# Side-chain preferences at a nanobody–curlin interface

A tryptophan at the very end of the target chain marked the site examined here, a largely hydrophobic surface of curlin from *Maritimibacter* sp. The binder was a nanobody (VHH). All structures were predicted, and every effect on binding came from a calculated assessment of the interface rather than from measurement.

Target sequence: MRQRFAKKGWVRAVLVAGALVAAVPATAGGSFGVTVTAQNGAERRAISRFLRAYSTGTAAAEVIQKGERNAAGIVQSGRDNRAVVSQQGSGHTAAVTQVGRGNRLGVFQFGKGTAVDVTQTGRQGATLVFLGGW

Starting nanobody: DVQLVESGGGLVQPGGSLRLSCAASESITDLYTTAWYRQGPGEQRELVAVILPQGIKAYADSVKGRFTISRDNAKNMVYLLMSNLRPEDTAVYYCNRDLEDPWGQGTQVTVSS

Folding the sequences together gives this model.
Amino acid sequence: MRQRFAKKGWVRAVLVAGALVAAVPATAGGSFGVTVTAQNGAERRAISRFLRAYSTGTAAAEVIQKGERNAAGIVQSGRDNRAVVSQQGSGHTAAVTQVGRGNRLGVFQFGKGTAVDVTQTGRQGATLVFLGGW
Amino acid sequence: DVQLVESGGGLVQPGGSLRLSCAASESITDLYTTAWYRQGPGEQRELVAVILPQGIKAYADSVKGRFTISRDNAKNMVYLLMSNLRPEDTAVYYCNRDLEDPWGQGTQVTVSS
């Protein structure tokens, strides 16, 4: 399932069926997490290009889901923020909050049962979060 | 379903080197996450190295500076170059794309005198 919400302006709440009503604990046998944060303008542009290539649209908030029992919510406050949440596999939950202006965030979940609650605050920030569980 | 076949394991002395190979039956392009995992005797499977989309690489702390992951998209291959091997690196090593089932058989690496 792919859901997109093109937004600008005040405050937006993006909910996908079964999403943010309750956090579901991760119960994978093993897990990993990798966070990549841009340290300069060139890295920010690279992360922005990656997010654009990964998604197929220009929506301010995009949720891409493959598999079962995946849930995601994106809340954006401020202008020109962009978030992509990609969930592949089963039992993933993501709660994403962006506050500020011009921020870029990608959350990528693989395998089984990962959970994340990410808040990005600032201006012109860019971060990728990768989570895998088994 | 992508199938991943691991090879290149063996018996090696401490301080030695090995290169593991992972052959994929389908594309493992820049939009997928491919990683090496290992499982020692009686232990849970743990991440060793990952190559994320766009070639971003990350490593477990225990192997940083000693192991290098790489990908050859033209050949649908992922490699793990292991240097300065230690007895605690002894494990079955697995390659997997996006943590999808099924896992391969793995390749045994044994570091021992």

Residues were numbered sequentially along each chain, not by an antibody scheme. In the starting model, nanobody framework residues Tyr37 and Arg45 met target Trp134, CDR2 covered target Val34, Val36, Phe50 and Phe130, and CDR1 and CDR3 converged on target Phe110. Each candidate carried one substitution in the working design, the best nanobody up to that point, and was compared with it.

## 1. p.Asp98Ser

Asp98 in CDR3, which rested against target Phe110, was shortened to serine. Predicted binding was greatly reduced, and aspartate was retained. The candidate could not be placed reliably on the target. The carboxylate may have helped to hold the loop in shape, although the contacts did not establish this.

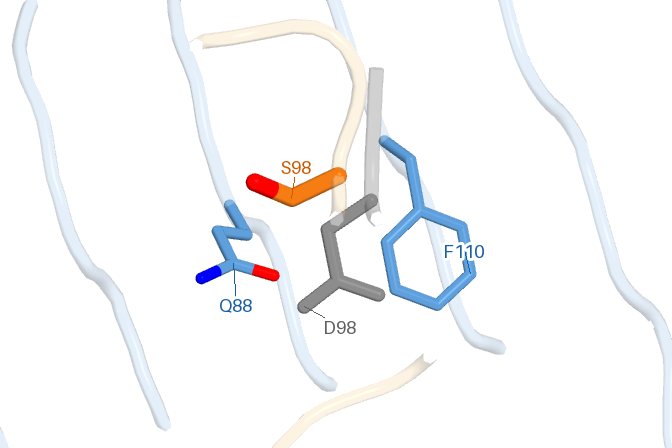
The p.Asp98Ser site, with the old side chain in gray, the new one in orange, and target Gln88 and Phe110 in blue. These views use one predicted model apiece and draw its polar contacts as dashes; the text counts only contacts that most of the models share.

## 2. p.Asp101Trp

Tryptophan replaced CDR3 residue Asp101, the salt-bridge partner of target Lys112. This candidate underperformed in silico and was set aside. The indole found no stable partner, and the nanobody shifted. Its Arg45 lost a backbone hydrogen bond to target Trp134, while its Leu99 lost target Gly111 and gained target Phe32. The charge pair had probably helped to position the binder.

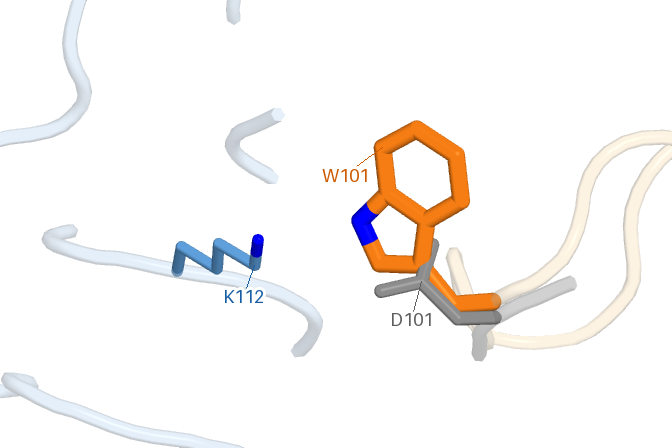
Substitution p.Asp101Trp beside target Lys112.

## 3. p.Leu52Met

In CDR2, Leu52 lay against target Val34 and Phe130 and was exchanged for methionine. The modelled interface deteriorated sharply, so leucine stayed. In a shifted pose, methionine still reached Phe130 but no longer Val34, suggesting that a long, flexible chain fitted this patch less well than a branched one.

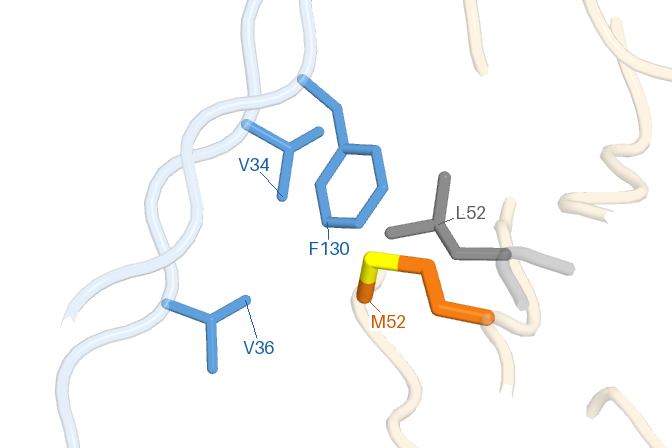
Substitution p.Leu52Met with target Val34, Val36 and Phe130.

## 4. p.Glu100Leu

Glu100 of CDR3, which only grazed target Gln88, became leucine. Predicted affinity fell steeply, and the substitution was rejected. No dependable binding arrangement emerged. So marginal a contact did not explain the loss, though this position may have needed a polar or charged group.

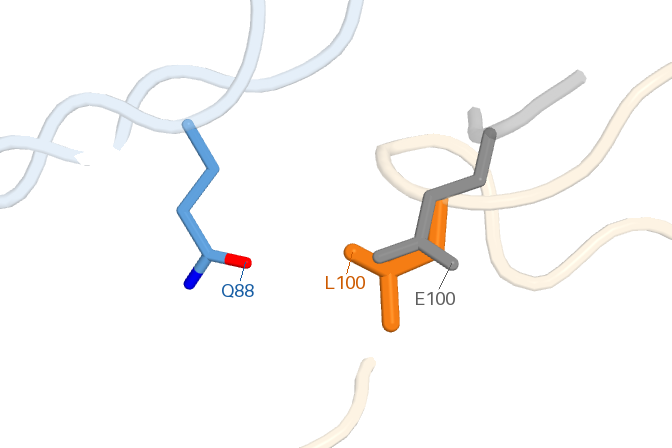
The p.Glu100Leu variant laid onto the working design's pose, near target Gln88.

## 5. p.Leu52Tyr

Tyrosine was introduced at CDR2 position 52, where leucine touched target Val34 and Phe130. The modelled interaction became much weaker, and leucine was again kept. The prediction settled on no convincing pose. Together with the methionine result, this suggested little room for a side chain longer than leucine.

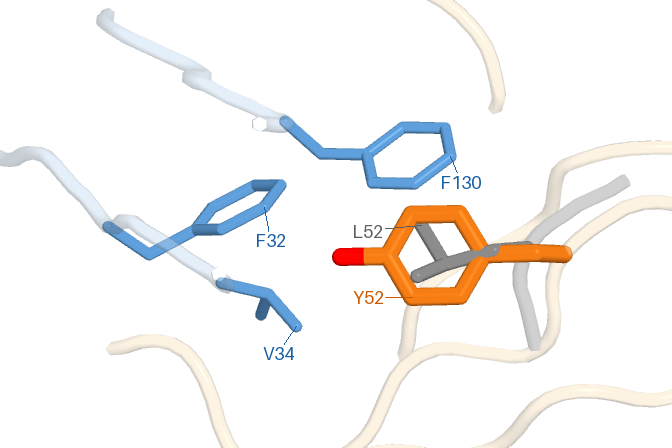
The p.Leu52Tyr variant overlaid on the working design's pose, with target Phe32, Val34 and Phe130.

## 6. p.Leu99Met

Methionine took the place of CDR3 residue Leu99, which nestled among target Phe110, Gly111, Gly132, Gly133 and Trp134. The candidate underperformed severely in silico and was discarded. Its placement on the target was uncertain. Glycines leave the backbone open to close packing, so the shape of leucine plausibly mattered as well as its hydrophobicity.

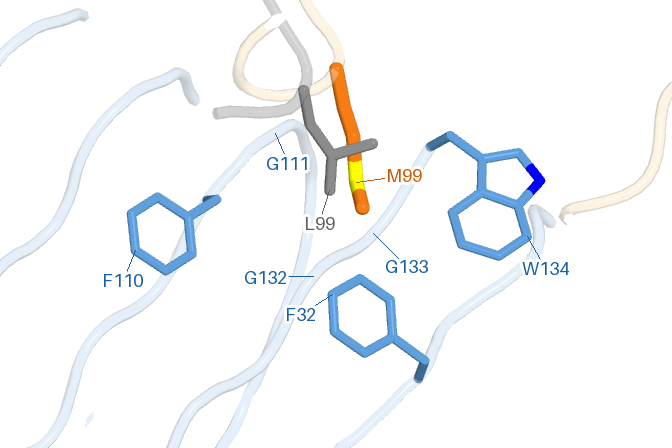
Substitution p.Leu99Met among target Phe32, Phe110, Gly111, Gly132, Gly133 and Trp134.

## 7. p.Tyr32Ser

The nanobody's Tyr32, a CDR1 residue without a persistent target contact, was changed to serine. Predicted binding improved, and this candidate became the working design. Serine made no lasting contact either, so the contacts offered no explanation. An indirect effect on CDR1 conformation was one possibility.

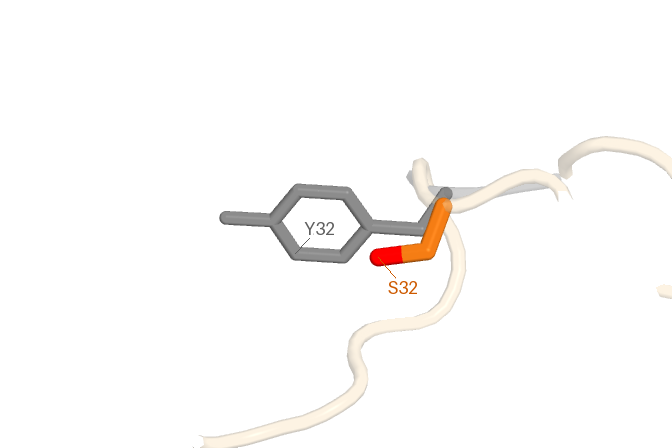
Substitution p.Tyr32Ser, with no target residue near enough to be drawn.

## 8. p.Ile56Thr

Ile56 in CDR2, packed against target Val36, was replaced by threonine. The modelled interface improved, and the substitution was carried forward. Threonine only brushed Val36, but nearby nanobody Gln54 now lay against target Leu128 and Phe130. A smaller, more polar residue may have let the loop settle closer to those residues.

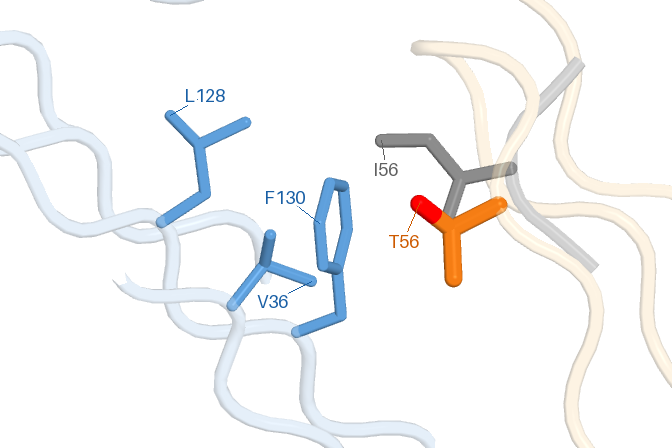
Substitution p.Ile56Thr with target Val36, Leu128 and Phe130.

## 9. p.Thr56Val

The new Thr56, in light contact with target Val36, was changed to valine, exchanging a hydroxyl for a methyl group. Predicted affinity fell, and threonine remained. Valine restored packing with Val36, and nanobody Leu52 gained target Phe32, but nanobody Gln54 lost target Leu128 and Phe130. Since valine and threonine are similar in size, the earlier gain probably owed something to the hydroxyl.

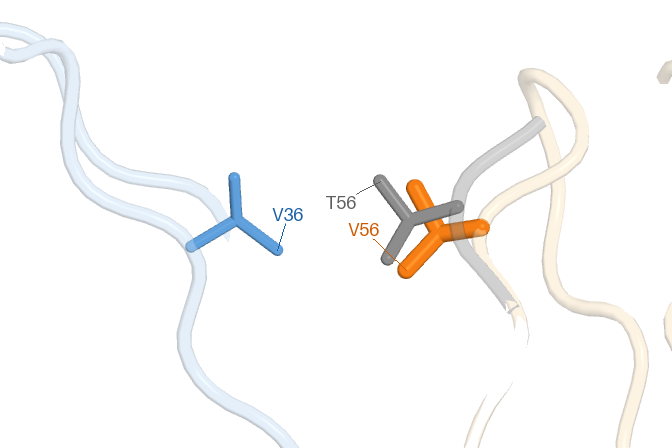
Substitution p.Thr56Val next to target Val36.

## 10. p.Thr33Pro

Proline was substituted for Thr33, a CDR1 residue in contact with target Phe110. A far weaker modelled interaction resulted, leaving the working design as it was. Proline still touched Phe110, but the nanobody moved on the target. Its constrained backbone and missing amide hydrogen may have distorted the end of the loop.

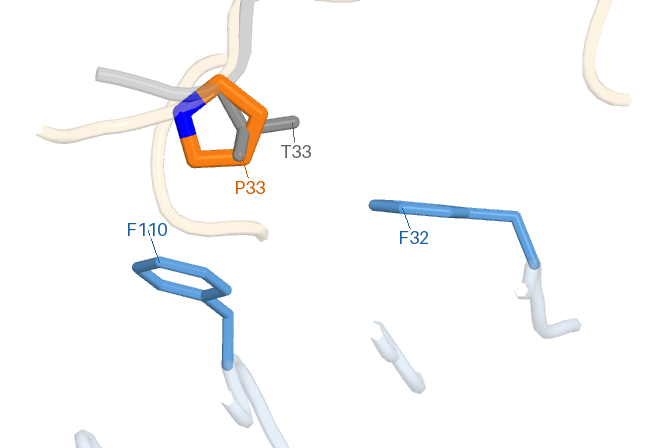
Substitution p.Thr33Pro, with the earlier binder laid onto the new pose beside target Phe32 and Phe110.

## 11. p.Leu31Tyr

Leu31 of CDR1, which leaned on Tyr54 in a target helix, became tyrosine. Predicted binding was essentially unchanged, and the substitution was not adopted. The ring kept that contact and also reached target Phe50, so broader coverage of this helical surface apparently brought no net benefit.

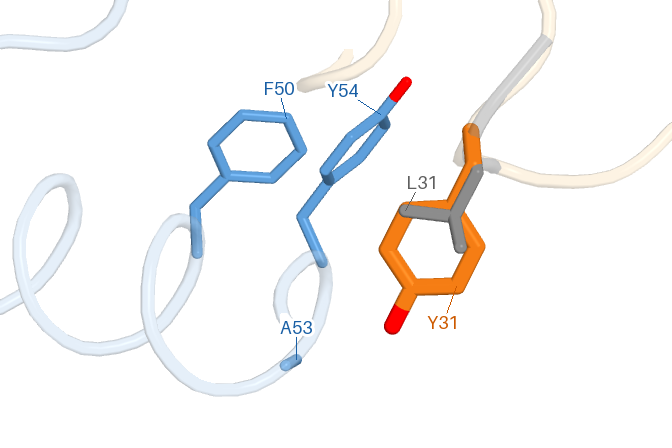
Substitution p.Leu31Tyr with target Phe50, Ala53 and Tyr54.

## 12. p.Leu52Val

CDR2 residue Leu52, still against target Val34 and Phe130, was shortened to valine. The candidate outperformed the working design in silico and succeeded it. Valine preserved both contacts, and nanobody Val50 now met target Phe32. A compact, branched residue probably allowed a closer approach, consistent with the losses seen for methionine and tyrosine.

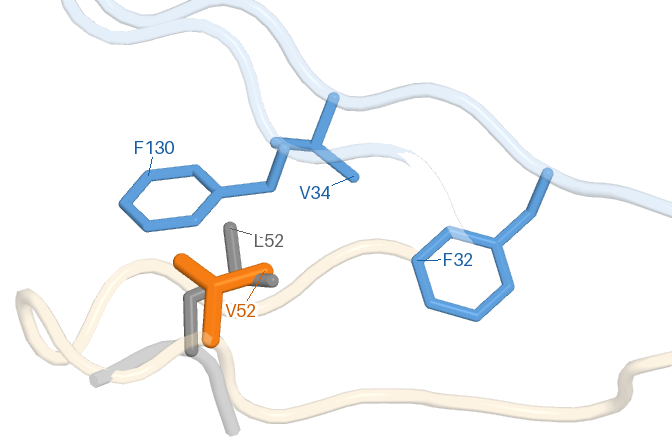
Substitution p.Leu52Val beside target Phe32, Val34 and Phe130.

## 13. p.Thr33Trp

In CDR1, Thr33, which touched target Phe110, was replaced by tryptophan. Predicted affinity rose, and the substitution entered the working design. The indole spread across target Phe32, Phe110, Phe130, Leu131 and Gly132. Elsewhere in the nanobody, Leu47 gained target Trp134, Ala58 gained target Phe32, and Glu100 formed a salt bridge with target Lys66. The broad ring likely filled space among the phenylalanines that neither threonine nor proline could span.

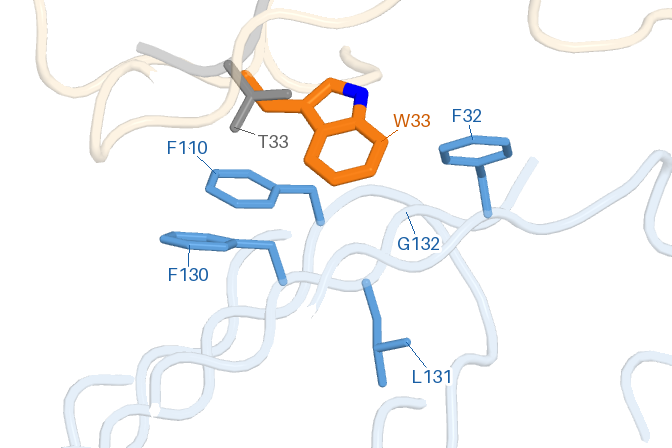
Substitution p.Thr33Trp among target Phe32, Phe110, Phe130, Leu131 and Gly132.

## 14. p.Thr56Asn

Asparagine replaced CDR2 residue Thr56, which by then sat against target Val36. The modelled interface deteriorated markedly, so threonine was kept. The Val36 contact persisted, but the salt bridge between nanobody Glu100 and target Lys66 disappeared, a remote effect that local contacts did not explain. Polarity alone seemed insufficient here, and threonine's combination of a hydroxyl with β-branching may have mattered.

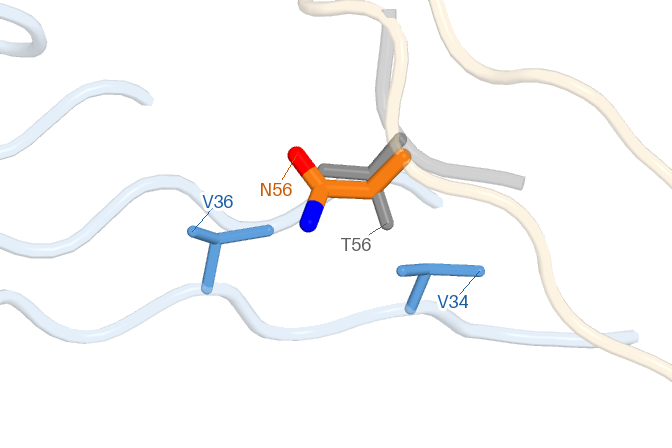
Substitution p.Thr56Asn with target Val34 and Val36.

## 15. p.Leu99Asp

Leu99 of CDR3, lodged among target Phe110, Trp134 and the adjoining glycines, was changed to aspartate. Predicted binding was much reduced, and leucine was retained. The nanobody adopted a different pose, in which aspartate made a backbone hydrogen bond to target Lys66 and touched target Gln88. Burying a charge in the original nonpolar site was presumably too costly.

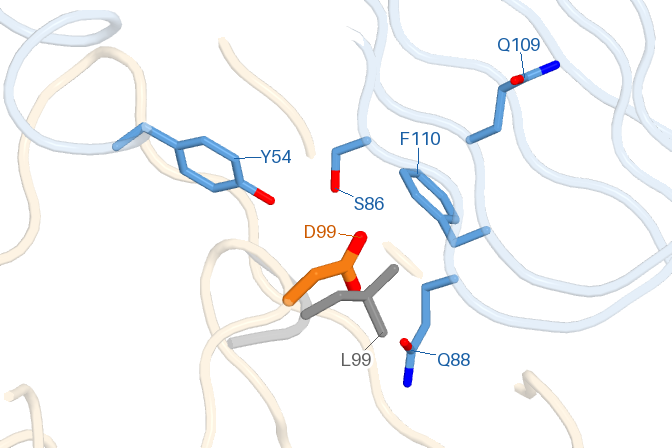
Substitution p.Leu99Asp, with the earlier binder laid onto the new pose near target Tyr54, Ser86, Gln88, Gln109 and Phe110.

## The resulting design and the target's preferences

The best design overall combined p.Tyr32Ser, p.Thr33Trp, p.Leu52Val and p.Ile56Thr. It far outperformed the starting nanobody in silico, and its interface was predicted with confidence.

Final nanobody: DVQLVESGGGLVQPGGSLRLSCAASESITDLSWTAWYRQGPGEQRELVAVIVPQGTKAYADSVKGRFTISRDNAKNMVYLLMSNLRPEDTAVYYCNRDLEDPWGQGTQVTVSS

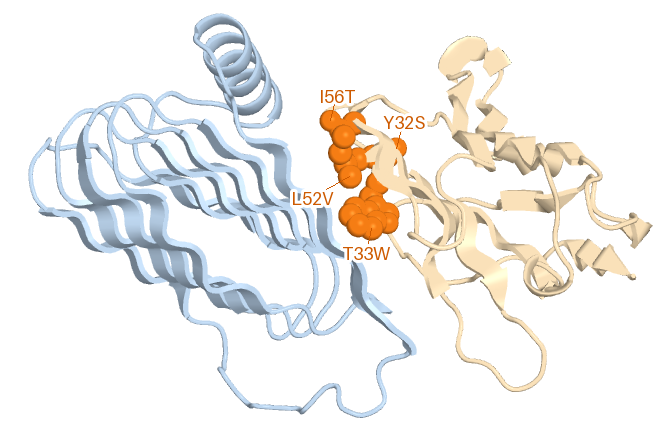
The whole final complex, with the target in pale blue, the nanobody in pale orange, and side chains that differ from the start as orange spheres.

The predictions favored a binder that matched the target's aromatic surface with closely fitted hydrophobic side chains. In the nanobody, this meant tryptophan at position 33 among the target's phenylalanines, compact valine at 52 against target Val34 and Phe130, and leucine at 99 beside the glycines and target Trp134. Framework residues Tyr37, Arg45 and Leu47 also engaged that tryptophan, and CDR2 residues Pro53 and Gln54 covered target Phe50 and Phe130, although none of these positions was varied.

Around this core, the models preferred threonine at nanobody position 56, serine over tyrosine at 32, and an acidic CDR3 that kept Asp98, with Glu100 and Asp101 paired to target Lys66 and Lys112, respectively. They disfavored removing any of those acids, lengthening residue 52, placing proline at 33, or exchanging Leu99 for either a charged residue or the chemically similar methionine.